Client: What is the target, and where does the binder sit on it?

Consultant: It is a DUF1353 domain-containing protein from Pirellulaceae. The binder, a 126-residue nanobody, sits on a patch of helices, loops and strands. All structures and binding outcomes here are predicted by computation rather than measured at the bench.

Client: Here are the sequences, numbered sequentially along each chain rather than by an antibody scheme.

Target: MYRKRLYQLATLLVANISALGCTPDSLPPVPNTGIGQFEGTVVAQWSDNGREMILQQPISFVDSANKRWDAPAGSVVDGASIPSVFWSAIGGPFEGKYRNASVVHDVYCEEMTEPWENVHQMFYEACRSGGVAEAQSKIMYYAVYHFGPRWQMVSEADAPAIDQQAGVSVRRDRQGRHMARYQPVPPTVEEVEQIAEFVSDEAPTADQMRQMDREQLHRRPRRSDVTRSPAEYGQQGQPQQLERRTGRNLQRNMPQR

Starting binder: EVQLLESGGGEVQPGGSLRLSCAASGFTFDNHPLSWYRQAPGKQREWVSTIYILGPTEYAESVKGRFTISRDNAKNTLYLQMSSLRAEDTAVYYCAAHGQLDIFVYPSSEENVKYWGQGTLVTVKP

The predicted pose of the binder on its target:
């Protein structure tokens, strides 16, 4: 009796929040389950230059701590907050499960109104709320935490010296604050494979993912090499052809739904 | 020189099976999402299936459950196992390697294709 009643409550809570996995019949009203929820849908239009999308209506994420993350109409989304190699590795944009989370994340990465750590943690929860599987959500959280943008408010006096540092730029936010912004060097495909191996092998917690930096990632042993040379087809290993500079111009063909 | 060479096409009865192969050379095969497209006579080329770098797959609705895409990075080869073939599956099948995808790039759009194969004909007899 207790086990069945508790299981039914857990099933109803998960089904309501994760509506994508439920049967098409009726669902009960959504209770507060400690998993966040989206309000609205992504409706966007290409900018004149074809490199960005402009939100036509708002979308918001309400996280498990009841904090609202608002992406208002008129927000600009360019997808730059997540290195493109992650989309090529695991898919996701084509299923739509990442779309809501990625839009809200990109807006907050551009506005810099919240600590960068909190924005990337929100993205992790938002991916899960959008129906992204746990392993894929961990890979994407690692991606934004270690390879996504970071920022910090700096004093007016310090801004010129900081703006001269390599990989850093300083700009003003809407409130006139000087915001130093740093973007790590994007990962290689090999590094993405190492991240996927780390997540698969160790099922890390969020803390463990934050602690596993790029240098430590490189020191992890790789799984056995299963790649055979192209000599089985009369070919040697190929020169590197995959360099990411071009995918943004194709974005205007992305479906809105 | 970059090459994608399809093979395994031919004639088959309705309900039959074929396995297409695409042998790749001249680029780093492992670093690309890979797709199959097809073009029936008098029709626009359409997306069939994609396999991503880490192994996730997607299928067009018309082939889901009947076709299976796979890749063997050790052999630089992409495969399409086709079963329960129908007359409407008659087409030239093309292997493709994508450039990097991002949040806004959609494989069903050919705009991201970096390398194309020459095609192999599949004919399902009426």
């Amino acid at each position: 009796m207790y086990r069945k009643r508790l299981y039914q409550l857990a099933t109803l809570l998960v089904a309501n929040i994760s509506a994508l996995g439920c049967t098409p019949d009726s669902l009960p009203p959504v209770p507060n389950t400690g998993i966040g929820q989206f309000e609205g849908t992504v409706v966007a239009q290409w900018s004149d230059n074809g490199r960005e999308m402009i939100l036509q209506q708002p979308i918001s994420f309400v996280d498990s701590a009841n904090k609202r993350w608002d992406a208002p109409a008129g927000s600009v989304v360019d997808g730059a907050s997540i290195p493109s190699v992650f989309w090529s590795a695991i898919g996701g944009p084509f299923e739509g499960k990442y779309r809501n989370a990625s839009v809200v994340h990109d807006v907050y990465c551009e506005e810099m109104t919240e600590p960068w750590e909190n924005v990337h943690q929100m993205f992790y929860e938002a991916c899960r709320s959008g129906g992204v599987a746990e392993a894929q959500s961990k890979i994407m959280y690692y991606a934004v935490y270690h390879f996504g943008p970071r920022w910090q408010m700096v004093s007016e006096a310090d801004a010129p010296a900081i703006d001269q540092q390599a990989g850093v730029s300083v700009r003003r936010d809407r409130q006139g604050r000087h915001m130093a912004r740093y973007q790590p060097v994007p990962p290689t495909v090999e590094e993405v494979e190492q991240i996927a191996e780390f997540v698969s092998d160790e099922a890390p917690t969020a803390d463990q993912m934050r602690q596993m930096d790029r240098e430590q990632l490189h020191r992890r042993p790789r799984r056995s090499d299963v790649t055979r040379s192209p000599a089985e087809y009369g070919q040697q290993g190929q020169p590197q052809q995959l360099e990411r500079r071009t995918g943004r111009n194709l974005q205007r063909n992305m479906p809105q739904r | 020189e970059v090459q994608l060479l399809e093979s395994g096409g031919g004639e088959v009865q309705p309900g039959g099976s074929l396995r297409l192969s695409c042998a790749a050379s001249g680029f780093t095969f492992d670093n690309h999402p890979l797709s199959w497209y097809r073009q029936a006579p008098g029709k626009q080329r359409e997306w069939v299936s994609t396999i991503y770098i880490l192994g996730p797959t997607e299928y067009a609705e018309s082939v889901k459950g009947r076709f299976t895409i796979s890749r063997d990075n050790a052999k630089n080869t992409l495969y399409l196992q086709m079963s329960s073939l129908r007359a409407e599956d008659t087409a030239v099948y093309y292997c493709a390697a994508h450039g990097q995808l991002d949040i806004f790039v959609y494989p069903s759009s050919e705009e991201n294709v970096k390398y194309w194969g020459q095609g192999t004909l599949v004919t399902v007899k009426p």

What holds them together?

Consultant: The binder's I53 and L54, in CDR2, form backbone hydrogen bonds with target S88 and A89. In CDR3, I103 rests against target G79, W87 and S102, and F104 against target W46, M53, V77, D78 and G79. Each step is compared with the template, meaning the best design so far, beginning with this one.

Client: The first swap is Y to L at position 52 in CDR2, where the tyrosine lies against target I90 and G91. Does this variant bind more tightly than the template?

Consultant: No; predicted binding is weaker. The variant cannot be placed reliably, but leucine may cover that stretch of the target less well than a flat ring does.

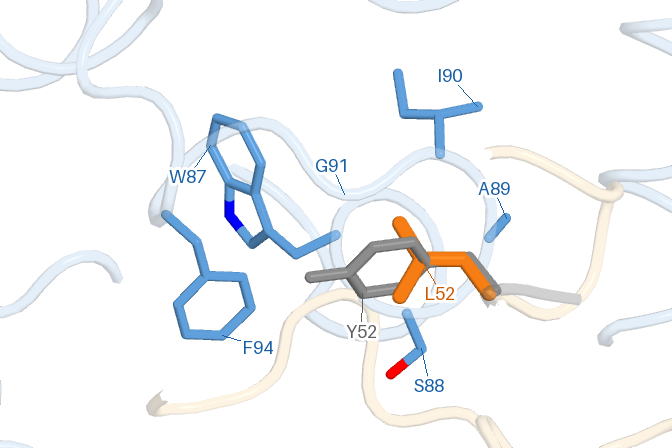
Y to L at position 52, overlaid on the template's pose near target I90 and G91, with the old side chain gray, the new one orange and target residues blue. Each close-up shows one of several predicted models, with close polar atoms joined by dashes; some don't hold up in repeat predictions, and the text doesn't count them.

Client: Binder L101, in CDR3, hydrogen-bonds to target S88 through its backbone. Could L to H at position 101 boost binding?

Consultant: No, it is predicted to reduce binding. No dependable pose emerges. Histidine offers the same backbone groups, so its more polar, differently shaped side chain is the likely cause.

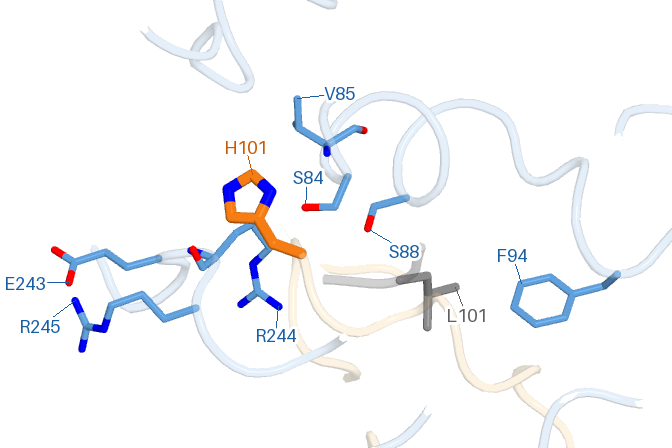
L to H at position 101, overlaid on the template's pose near target S84, V85 and S88.

Client: Binder V105 has no consistent contact with the target. How does V to I at position 105 stack up against the template?

Consultant: Behind it, in the predictions. The variant's placement is uncertain, and the contacts don't explain why one extra carbon hurts.

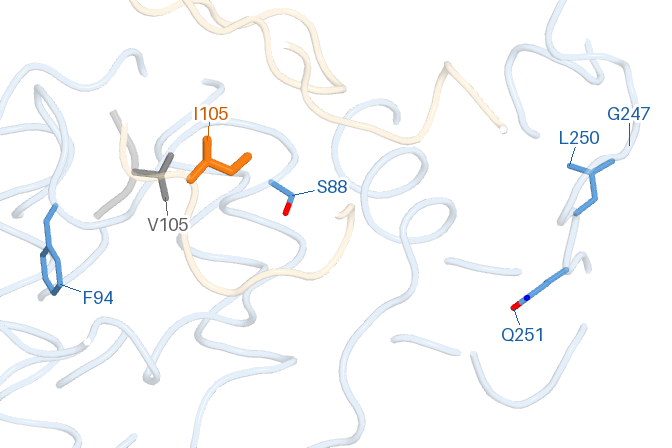
V to I at position 105, with target S88 and F94.

Client: Binder G99, in CDR3, only grazes target S88. Suppose I claim that G to Y at position 99 makes a better binder. Agree or disagree?

Consultant: Disagree; it is predicted to bind worse. There is no trustworthy pose, but the loop may need glycine's small size or backbone freedom.

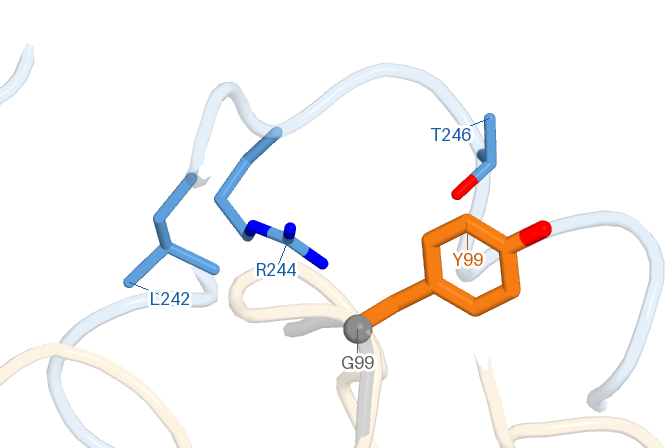
G to Y at position 99, overlaid on the template's pose near target L242, R244 and T246.

Client: Binder Y106 leans on target F94. Does Y to F at position 106 give tighter binding?

Consultant: No, predicted binding is essentially unchanged, so the template stays. The hydroxyl seems dispensable, though the new ring cannot be located with confidence.

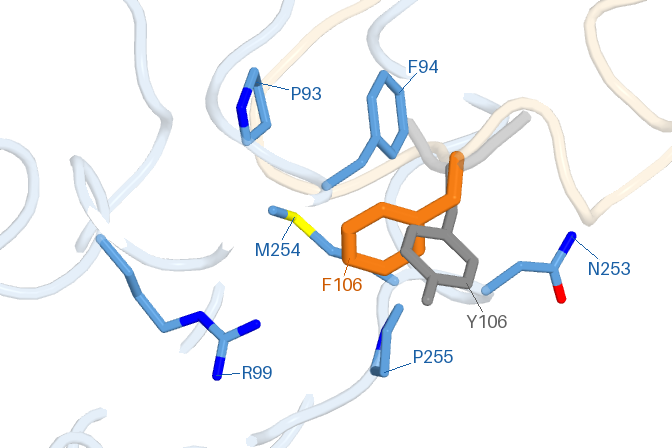
Y to F at position 106, overlaid on the template's pose near target P93, F94 and R99.

Client: Back to the glycine that skims target S88. Could G to W at position 99 strengthen binding?

Consultant: No, it is expected to weaken it, again without a reliable pose. Two large aromatics now fare worse here, which fits a need for compactness or flexibility.

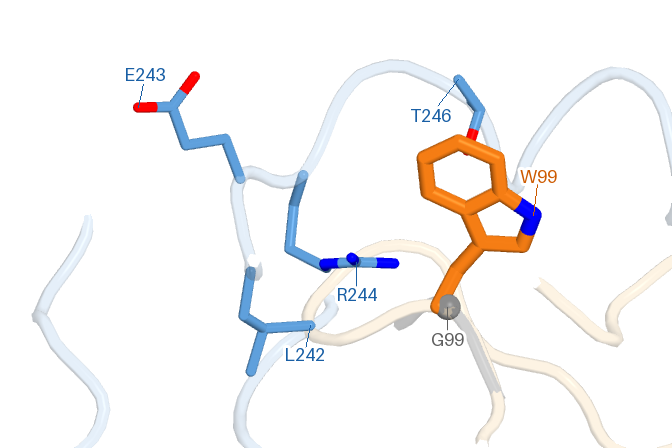
G to W at position 99, overlaid on the template's pose near target L242, E243 and R244.

Client: In CDR1, binder T28 makes no lasting target contact. How does T to H at position 28 compare with the template?

Consultant: Roughly level in predicted binding, so it is not kept. The pose shifts, but histidine finds no steady partner either, probably because this position lies outside the interface.

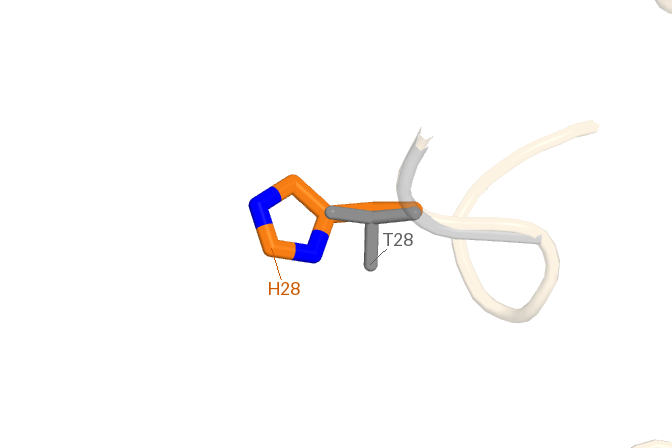
T to H at position 28, with the old binder overlaid on the new pose and no target residue close enough to draw.

Client: Binder P107, in CDR3, also lacks a steady contact. My claim is that P to I at position 107 makes a better binder. Do you agree?

Consultant: Yes, it is predicted to bind better and becomes the template. The binder settles differently, yet I107 has no regular partner, so direct contacts don't explain the gain. Removing proline's constraint may let the loop rearrange.

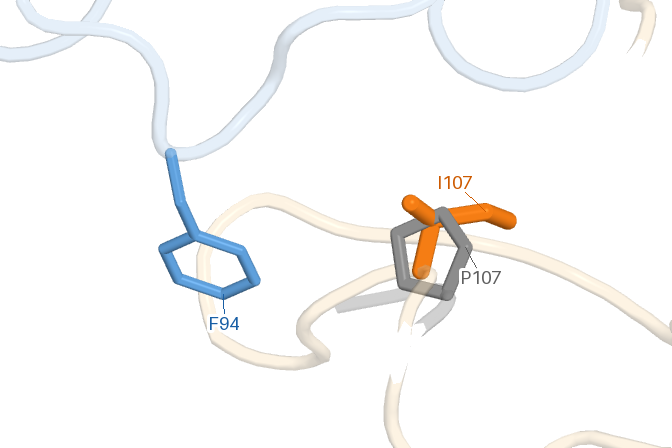
P to I at position 107, with target F94.

Client: In this template, binder V105 brushes target P93 and F94. Does V to I at position 105 tighten binding in this setting?

Consultant: No; computed binding is weaker. Isoleucine makes only a glancing contact with target F94. Losing on two templates suggests that the smaller valine fits this loop better.

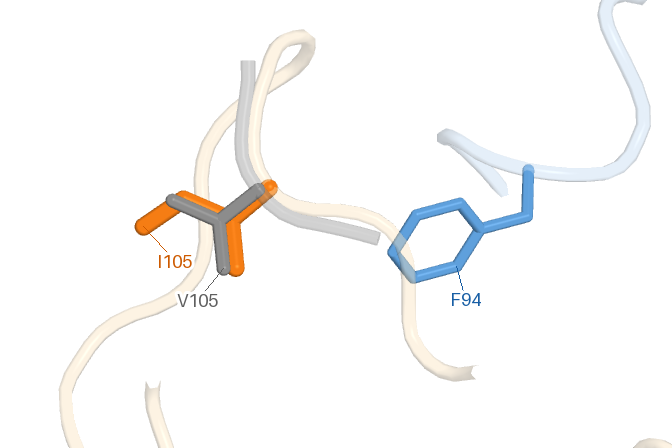
V to I at position 105, with target F94.

Client: Binder Y106 still rests on target F94. Could Y to P at position 106 boost binding?

Consultant: Yes, a boost is predicted, and the swap joins I107 in the template. Proline just grazes target E95, but the pose shifts, and a close approach between the negative charges of binder E58 and target E95 disappears. Less repulsion or a better-shaped loop could account for the gain.

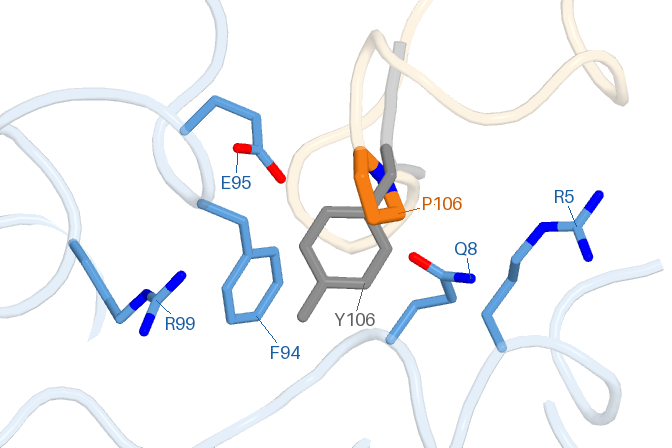
Y to P at position 106, with target F94, E95 and R99.

Client: Binder L101 now lies against target W87. Where does L to T at position 101 stand against the template?

Consultant: Behind it, as modelled. Threonine only brushes target S84, W87 and S88, and in the altered pose binder Q100 loses its packing against target S84. A short, polar side chain probably covers the tryptophan less well.

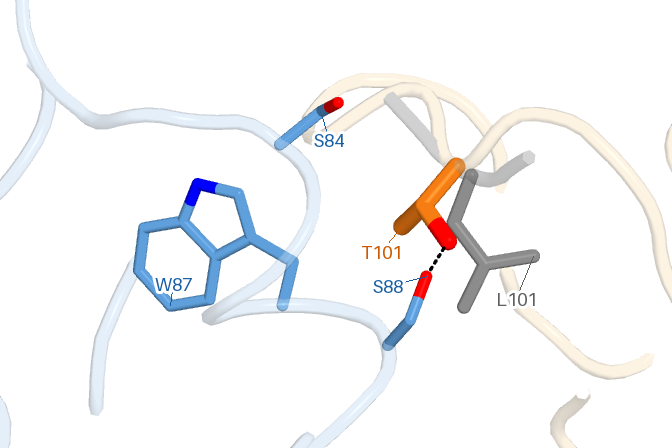
L to T at position 101, with target S84, W87 and S88.

Client: Take that same leucine beside target W87. I claim L to F at position 101 improves on the template. Agree or disagree?

Consultant: Disagree; predicted binding is worse. Phenylalanine keeps target W87 and reaches G92, so the contacts alone don't explain the loss. The pose moves, perhaps because a rigid ring fits less comfortably than leucine.

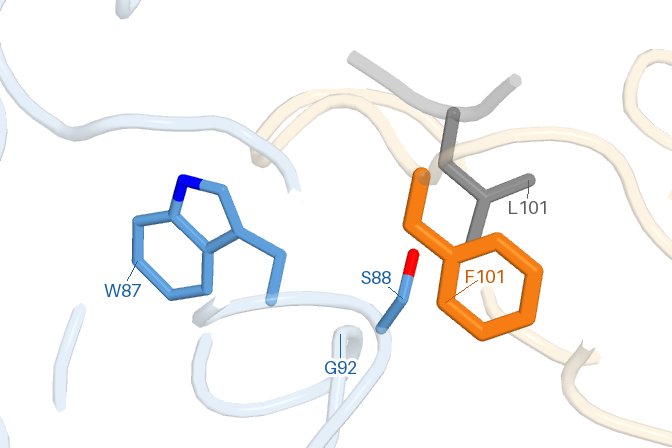
L to F at position 101, with target W87, S88 and G92.

Client: Farther along CDR3, binder E111 lightly touches target M1. Does E to P at position 111 make binding tighter?

Consultant: No; the prediction is weaker binding. Proline has no stable target contact. As the binder shifts, its L101 gains a backbone hydrogen bond to target S88, while its I53 loses target V189. Proline may bend the loop unfavorably, at a cost the new bond cannot repay.

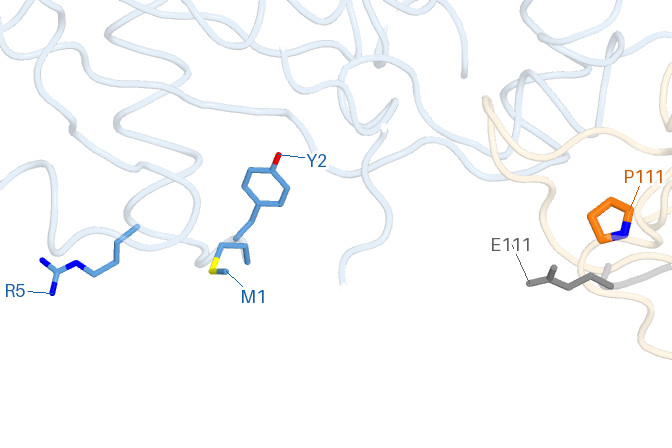
E to P at position 111, with target M1, Y2 and R5.

Client: Binder I103 currently sits against target W87 and P93. Could I to Y at position 103 raise affinity?

Consultant: Yes, predicted affinity rises, and this becomes the template. Tyrosine keeps both contacts, adds target V77, G79 and S102, and hydrogen-bonds to that serine. The pose adjusts, bringing binder L54 onto target V192. The ring likely fills a largely nonpolar recess that also offers a polar partner.

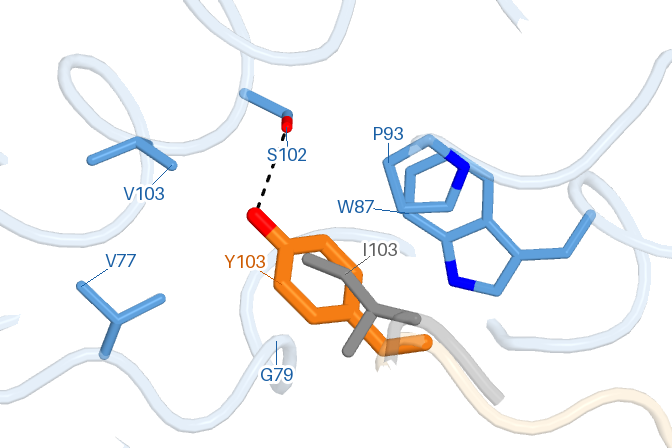
I to Y at position 103, with the old binder overlaid on the new pose near target V77, G79, W87, P93 and S102.

Client: With that tyrosine touching target V77, G79, W87, P93 and S102, how does Y to P at position 103 stack up?

Consultant: Far behind the template in predicted binding. The pose changes, and proline retains only target P93, with the hydrogen bond gone. It is probably too short to fill the space and may also distort the loop.

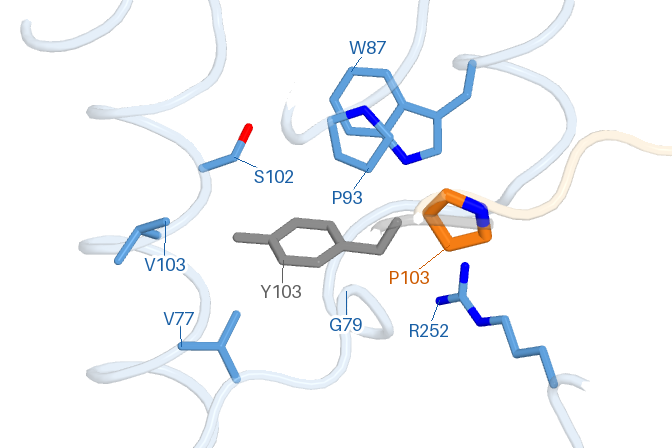
Y to P at position 103, with target V77, G79, W87, P93 and S102.

Client: Which design ranks best overall?

Consultant: The one carrying P to I at position 107, Y to P at position 106 and I to Y at position 103. It is predicted to bind far better than the start, with moderate confidence in its modelled interface.

Final binder: EVQLLESGGGEVQPGGSLRLSCAASGFTFDNHPLSWYRQAPGKQREWVSTIYILGPTEYAESVKGRFTISRDNAKNTLYLQMSSLRAEDTAVYYCAAHGQLDYFVPISSEENVKYWGQGTLVTVKP

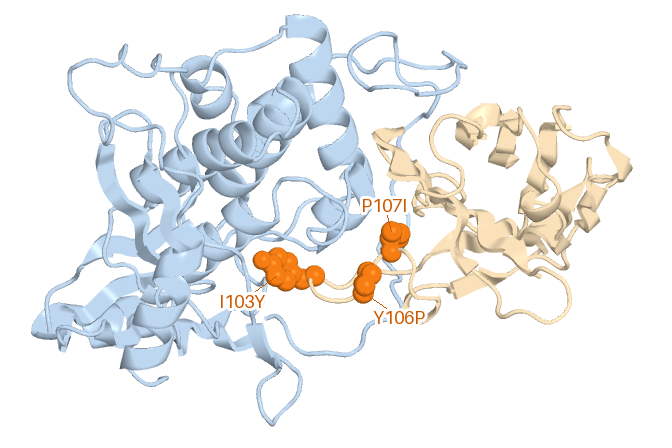
The whole final complex, with the target pale blue, the binder pale orange and the side chains that differ from the start as orange spheres.

Client: So what does this target want from a binder?

Consultant: The predictions favor mostly nonpolar packing, supported by hydrogen bonds. In CDR2, binder I53 and L54 pair their backbones with target S88 and A89 and reach the target helix spanning V189 to A196. Binder Y52 covers target S88, I90 and G91, and its ring is preferred to leucine.

In CDR3, they favor tyrosine at 103, an aromatic that packs beside target W87 and hydrogen-bonds to target S102. Binder F104 sits against target W46, M53, V77 and F94, and binder Q100 hydrogen-bonds to target S84. No swap probes binder positions 53, 54, 100 or 104, so their importance is inferred from contacts.

Loop shape seems to matter too. The predictions favor proline at 106 and isoleucine at 107, which end up against target F94 and E95 respectively, along with glycine at 99, leucine at 101 and valine at 105. They disfavor large aromatics at 99, histidine, threonine or phenylalanine at 101, isoleucine at 105, and proline at 111 or, above all, at 103. Keeping negative charge from crowding target E95 may also help, though no swap isolates that effect.